Nanobody design against HSP20 from Syntrophoarchaeum

The target is the small heat shock protein HSP20 from Syntrophoarchaeum, or possibly one domain of it.

Target sequence: MVDLPEEVFTTPPRDPIVDLFLADGEIHVTCELLGVDEESIHVCVKERTLVIHATGGMDIHTREIWLPVPVETDEIKKHYKNGVLEIILKQRSS

Starting nanobody: QVQLQESGGGLVQAGGSLRLSCAASGQTSGLKAMGWFRQAPGKEREFVALIRLREGIRYYADSVQGRFTISRDNAETTVYLQMNSLKPEDTAVYYCAAADSPEPPYEDDYAYWGQGTQVTVSS

Folding the sequences together gives this model.
């Protein structure tokens, strides 16, 4: 059995600002995402994880943010301005 | 074991600000999150804010959106709650809590609790 081979250099990134506001029926996410091309920003939800991918120049930016409640995966609103990505997720009914 | 020590509570007029601190000591290496709950007289304890200690991700209750900010000292296991634009309804005992597995707003997942610090906002 092959052990997990790579301890990739996973130096913790500088503390990027990620805020979640737990509103009734919605989660509002604000994520600092500097130096990316707006058109490269992709957002999805896989299980209970919000996944953000973006690129800027040669850099790849990935964020995985745990969600405390299930959300609708096909109704994700996003808006990027001044280095800040805003995401609105709707809590799934039951 | 982990011990949590709150400080910074007090009496303030509506519209004012306070900064709460919570220092963790003991065997803190296993902590994944620290945060704040509050309990007003006659009410159930409610979630206020949480920060994941490694990732820095911050979770807030809707009732404090835009007014409260949680932060941490990277060198020590100390978290802060900056409370701005305070309202009389923010009057409560504020408790620091810490967990191996953070699940806001569910208080049952926090293994360690402070003694609480009183915040009173007068109109």
């Amino acid at each position: 059995m092959v052990d997990l081979p790579e301890e990739v250099f996973t130096t913790p990134p500088r503390d990027p600002i990620v805020d979640l506001f737990l509103a009734d029926g919605e989660i509002h996410v604000t994520c600092e995402l500097l130096g990316v091309d707006e058109e490269s920003i992709h957002v999805c939800v896989k299980e209970r994880t919000l996944v953000i991918h973006a690129t800027g120049g040669m850099d790849i930016h990935t964020r995985e943010i745990w969600l405390p409640v299930p959300v609708e995966t096909d109704e994700i609103k996003k808006h990027y301005k001044n280095g800040v990505l805003e995401i609105i997720l709707k809590q799934r009914s039951s | 074991q982990v011990q949590l020590q709150e400080s910074g509570g007090g009496l303030v007029q509506a519209g004012g600000s306070l900064r709460l601190s919570c220092a963790a000591s003991g065997q803190t290496s296993g902590l994944k999150a620290m945060g704040w709950f509050r309990q007003a007289p006659g009410k159930e304890r409610e979630f206020v804010a949480l920060i994941r200690l490694r990732e820095g991700i911050r979770y807030y209750a809707d009732s404090v959106q835009g007014r409260f900010t949680i932060s941490r000292d990277n060198a020590e296991t100390t978290v802060y709650l900056q409370m701005n634009s305070l309202k009389p309804e923010d009057t409560a005992v504020y408790y620091c809590a810490a967990a191996d597995s953070p699940e806001p707003p569910y208080e049952d997942d926090y293994a360690y609790w402070g003694q609480g610090t009183q915040v009173t906002v007068s109109s």

The site centers on two target strands, V18 to A23 and E64 to W66, and their neighboring loops. Numbering is sequential along each chain, and CDR1 to CDR3 are the nanobody's variable loops. All structures and binding effects here are computed estimates, untested by experiment. Each round makes replacements in the working design, the best nanobody so far.

1. Problem: Binder G56 grazes target V18, I57 rests against target V18 and I65, and Y106 brushes target P68 and V69. Binder Y59 contacts target L20 and hydrogen-bonds to the backbone of W66. What does G56->E + I57->V + Y59->R + Y106->G do? Solution: Predicted binding is much weaker, with no reliable placement on the target. Lost hydrophobic contact is a plausible cause.

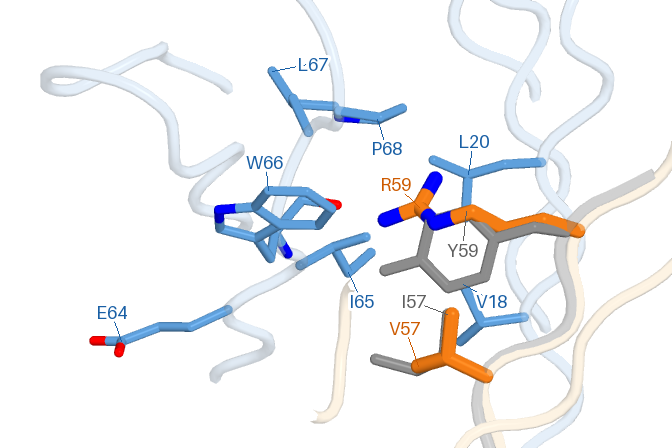
Y59->R and I57->V overlaid on the earlier pose near target V18, L20 and W66, with old side chains gray, new ones orange and target residues blue. These views use one predicted model apiece and draw its polar contacts as dashes; the text counts only contacts that most of the models share.

2. Problem: In CDR3, P102 grazes target W66 and E103 lies against it. What happens when they change along with two CDR2 contacts, in I57->R + Y59->Q + P102->L + E103->D? Solution: The variant comes out far behind in the prediction, its pose uncertain. Polar side chains may suit target V18, L20 and I65 poorly.

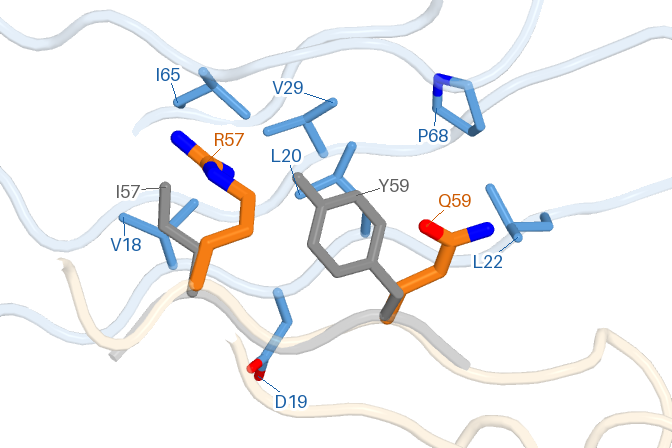
I57->R and Y59->Q overlaid on the earlier pose near target V18, L20 and I65.

3. Problem: Binder P102 and P104 both skim target W66. How does P102->L + P104->I fare? Solution: It is predicted to destabilize the complex greatly, and no dependable pose emerges. Prolines restrict the backbone, so removing two may loosen CDR3 in this sequence context.

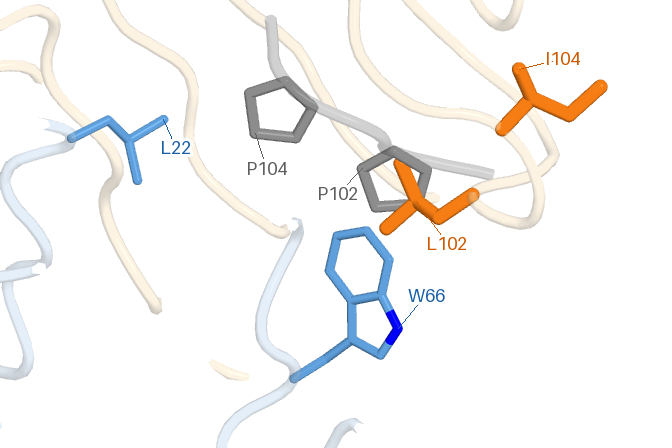
P104->I and P102->L overlaid on the earlier pose near target L22 and W66.

4. Problem: Binder R58 pairs its backbone with target V18 and L20 and forms a salt bridge with D19, while binder P102 grazes target W66. What follows from R58->M + P102->M? Solution: Predicted binding is far weaker, with the placement unresolved. Methionine cannot form the salt bridge, which may contribute.

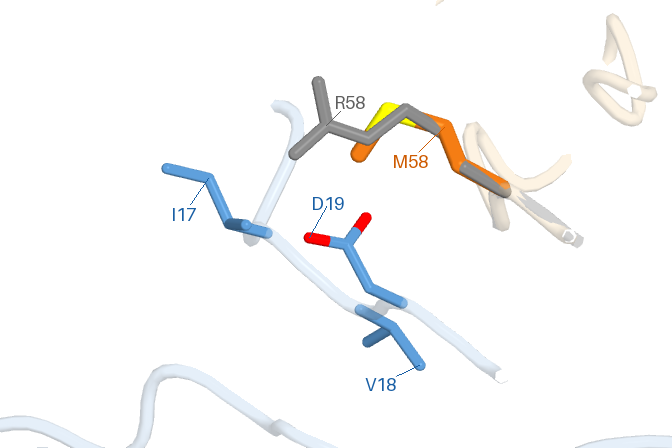
R58->M overlaid on the earlier pose near target V18 and D19.

5. Problem: Binder G56, R58 and Y59 line target V18 to L20, and binder Y106 brushes target P68 and V69. What about G56->D + R58->K + Y59->A + Y106->R? Solution: It is predicted to weaken binding sharply, leaving no trustworthy pose. Removing two aromatic rings probably sacrifices nonpolar contact.

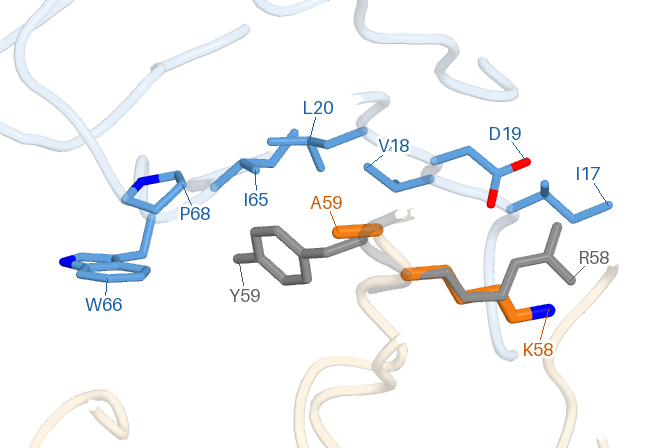
Y59->A and R58->K overlaid on the earlier pose near target D19, L20 and W66.

6. Problem: Binder G56 skims target V18, and binder R58 pairs with target D19. What does G56->E + R58->K do? Solution: It falls far behind in the prediction, without a settled pose. Lysine keeps the charge but lacks arginine's reach, and glutamate may be unwelcome near an acidic stretch of target.

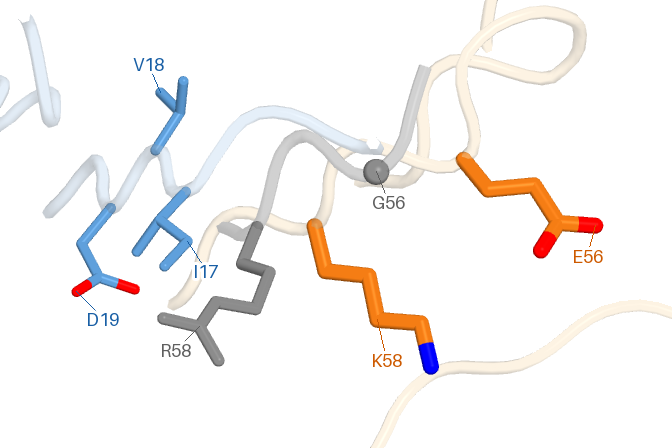
R58->K and G56->E near target I17, V18 and D19.

7. Problem: Binder I57 and R58 lie along the target's V18 strand, while binder P104 and Y106 lightly touch its W66 to V69 stretch. How does I57->W + R58->K + P104->T + Y106->D fare? Solution: Predicted binding is much weaker, and the contacts are uncertain. Tryptophan may crowd the strand, and aspartate may mismatch the nonpolar loop.

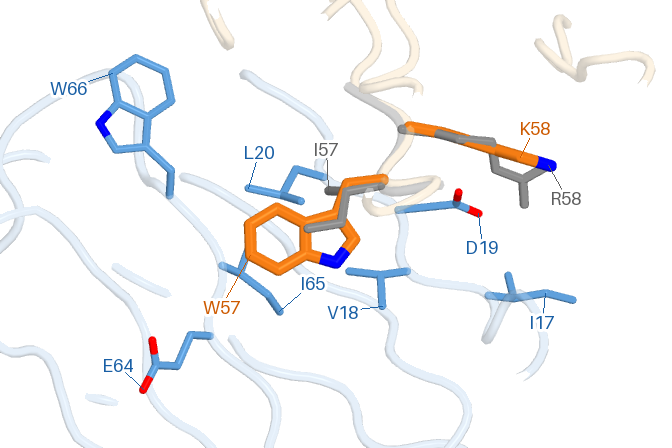
I57->W and R58->K overlaid on the earlier pose near target V18, D19 and I65.

8. Problem: Binder R58 bridges to target D19, and binder E103 leans on target W66. What comes of R58->Y + E103->M? Solution: The pair is predicted to destabilize the complex severely, with no convincing placement. Losing the positive charge opposite D19 is again a possible reason.

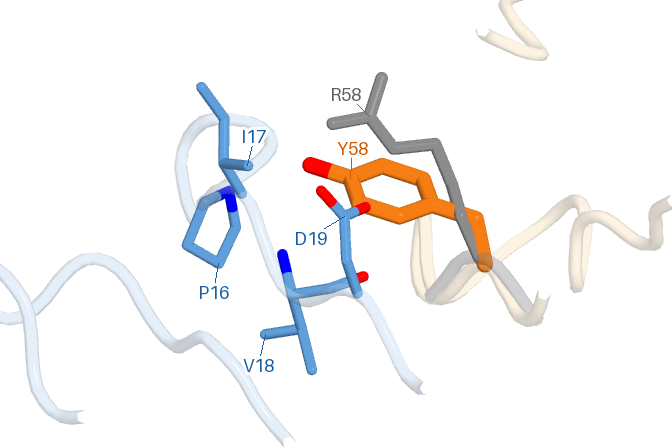
R58->Y overlaid on the earlier pose near target V18 and D19.

9. Problem: Binder R52, in CDR2, has no lasting target contact, while binder P102, E103 and P104 border target W66. What does R52->L + P102->L + E103->L + P104->I do? Solution: It is predicted to strengthen binding and becomes the working design. Binder L102 now rests against target W66, L103 only grazes it, and L52 and I104 make no consistent contact. Binder R72 loses its salt bridge to target D15. The same proline replacements fare badly in round 3, so removing one or both charges may be what lets a hydrophobic loop settle here.

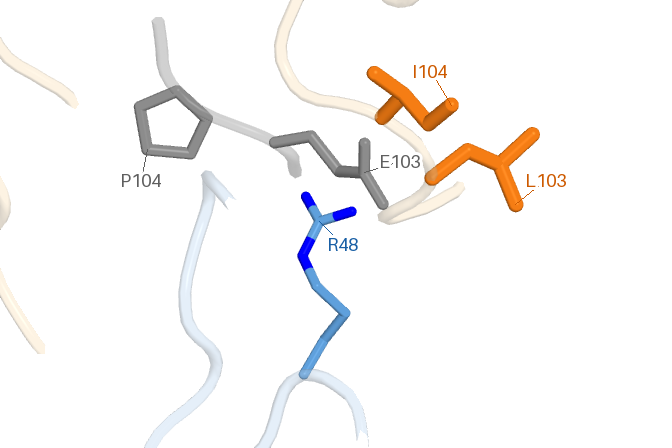
P104->I and E103->L near target R48, with the old binder overlaid on the new pose.

10. Problem: Binder R58 pairs with target D19, and binder P105 sits against target P68. What about R58->K + P105->V? Solution: Predicted binding is far weaker, with no reliable pose. An altered salt bridge or a looser CDR3 could be responsible.

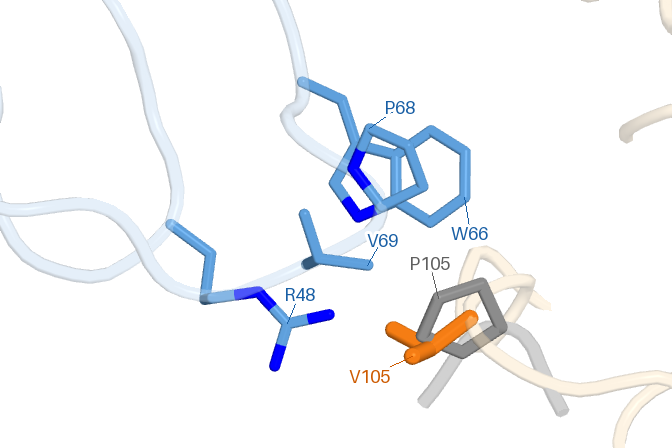
P105->V overlaid on the earlier pose near target W66, P68 and V69.

11. Problem: Binder R58 and Y59 hydrogen-bond to the target's strands, while binder L102 and P105 contact target W66 and P68, respectively. How does R58->Y + Y59->F + L102->N + P105->V fare? Solution: It comes out far behind in the prediction, its placement unclear. Among several possible costs, phenylalanine lacks the hydroxyl that bonds to the backbone of target W66.

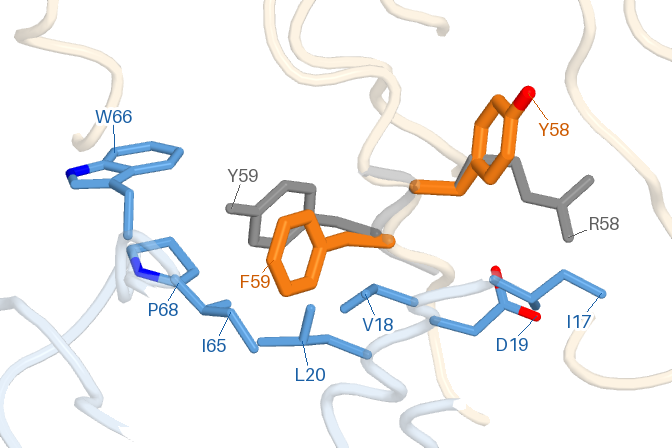
Y59->F and R58->Y overlaid on the earlier pose near target D19, L20 and W66.

12. Problem: Binder L52 has no regular target contact, whereas Y59 engages target L20, P68 and the W66 backbone. What follows from L52->A + Y59->P? Solution: It is predicted to weaken binding greatly, and no clear pose results. Proline removes the ring and hydroxyl and may distort the binder's pairing strand.

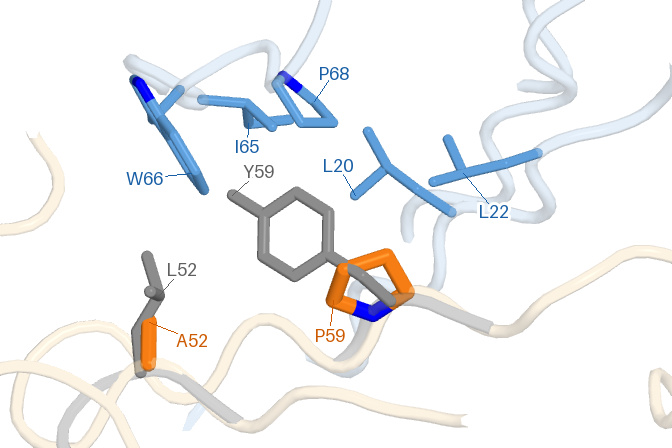
Y59->P and L52->A overlaid on the earlier pose near target L20, W66 and P68.

13. Problem: Neither S101 nor Y110, both in CDR3, consistently touches the target. What does S101->R + Y110->F do? Solution: It is predicted to stabilize the complex and is carried forward. The new residues also lack steady contacts, but binder Y106 now lies against target L22 and P68, while binder P105 loses its contact with P68. The effect may come indirectly, through loop shape.

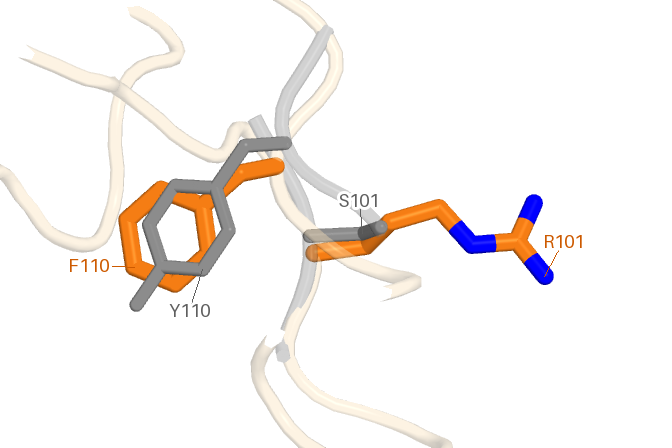
S101->R and Y110->F, with no target residue close enough to draw.

14. Problem: K32, in CDR1, makes no lasting target contact. How does K32->R fare? Solution: Predicted binding is much weaker. Arginine makes no lasting contact either, so the contacts do not explain this result.

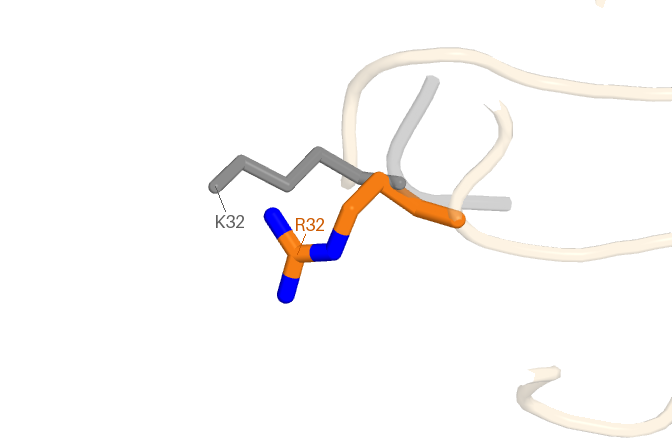
K32->R, with no target residue close enough to draw.

15. Problem: D109, in CDR3, just brushes target W66. What comes of D109->S? Solution: It comes out ahead in the prediction and joins the working design. Serine has no consistent target contact, so the benefit may lie in removing a charge beside a hydrophobic patch.

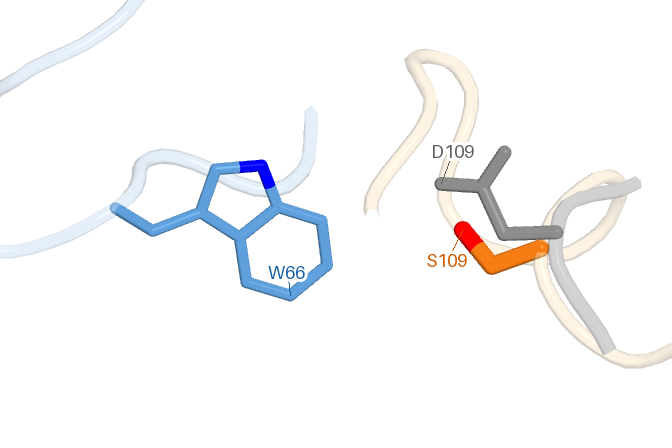
D109->S near target W66.

16. Problem: Binder G56 now has no steady contact. Binder L102 makes a backbone hydrogen bond to target R48 and rests on W66, L103 skims both, and I104 meets target R48, V69 and P70. What about G56->N + L102->G + L103->E + I104->L? Solution: It is predicted to destabilize the complex greatly. The pose shifts, and binder N56 hydrogen-bonds to the backbone of target D15 and V18, while binder E55 gains a backbone bond to target R63. However, binder G102 and E103 lose touch, L104 only grazes target W66, and binder F47, L52 and Y59 lose contact with target L22, W66 and P68, respectively. The new bonds apparently cannot repay the lost packing.

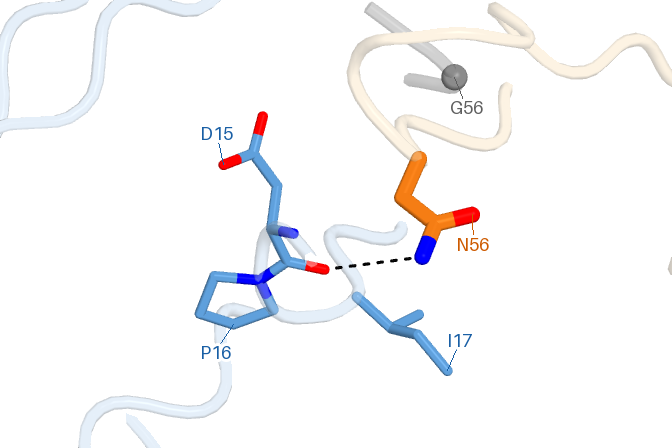
G56->N near target D15, P16 and I17.

17. Problem: Binder L102 contacts target R48 and W66. Binder Y106 nestles among target L22, W66, P68 and V69, pairing its backbone with P68. What does L102->Y + Y106->F do? Solution: Predicted binding is far weaker, with no dependable placement. Extra bulk at 102 or the missing hydroxyl at 106 could be the cause.

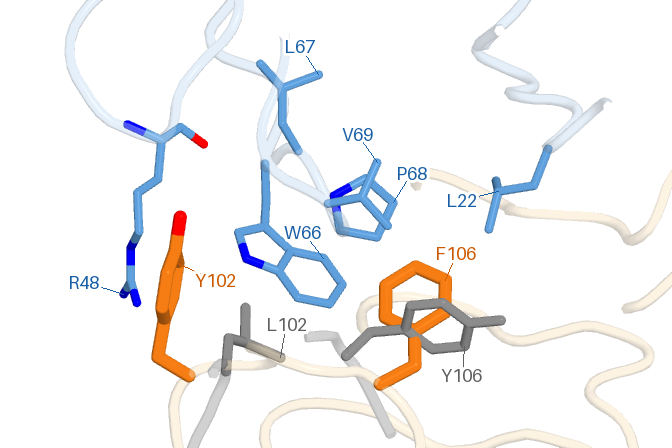
Y106->F and L102->Y overlaid on the earlier pose near target L22, R48, W66 and P68.

18. Problem: With binder L102 touching target R48 and W66, what does L102->K do alone? Solution: It is predicted to weaken binding sharply. Lysine keeps neither contact. Binder L103 moves against target W66, but binder L52 and Y106 lose contact with target W66 and V69, respectively. A positive charge probably suits this spot beside target R48 less well than leucine does.

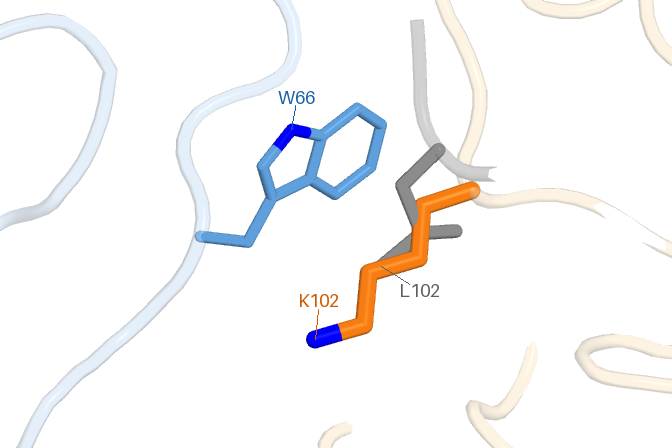
L102->K near target W66.

The best design overall comes from round 15 and is far ahead of the start in the prediction. It carries R52->L + S101->R + P102->L + E103->L + P104->I + D109->S + Y110->F.

Final sequence: QVQLQESGGGLVQAGGSLRLSCAASGQTSGLKAMGWFRQAPGKEREFVALILLREGIRYYADSVQGRFTISRDNAETTVYLQMNSLKPEDTAVYYCAAADRLLIPYEDSFAYWGQGTQVTVSS

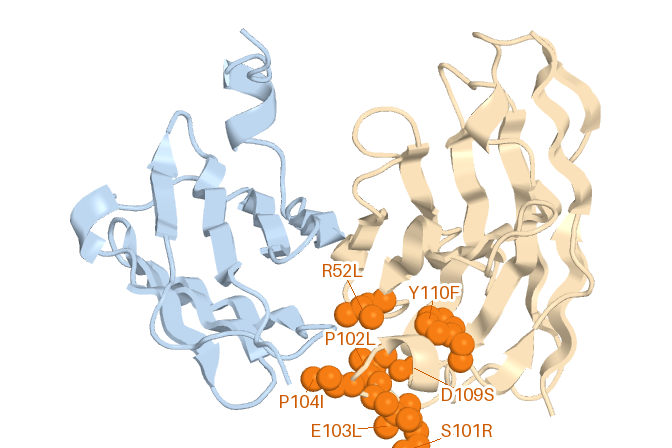
The whole final complex, with the target pale blue, the binder pale orange and side chains that differ from the start as orange spheres.

What does this target want from a binder? The predictions favor a strand paired with the target's own: in the confidently modelled final interface, binder R58, Y60 and D62 make backbone hydrogen bonds along target V18, L20 and L22. Around it, they favor a branched hydrophobic residue at binder position 57, arginine at 58 opposite target D19, and tyrosine at 59 for both packing and hydrogen bonding. In the framework, F47, Y60 and Q65 cover target F21 and L22, and R72 again bridges to target D15.

The predictions also favor hydrophobic cover for target W66 and the adjoining loop, supplied by binder L50, L52, L102, I104 and Y106, with serine preferred over aspartate at 109. They disfavor lysine at binder position 102 and, for unexplained reasons, arginine at 32. Every variant altering binder positions 56 to 59 falls far behind, so the predictions favor leaving that stretch intact, although none of those replacements is tested alone.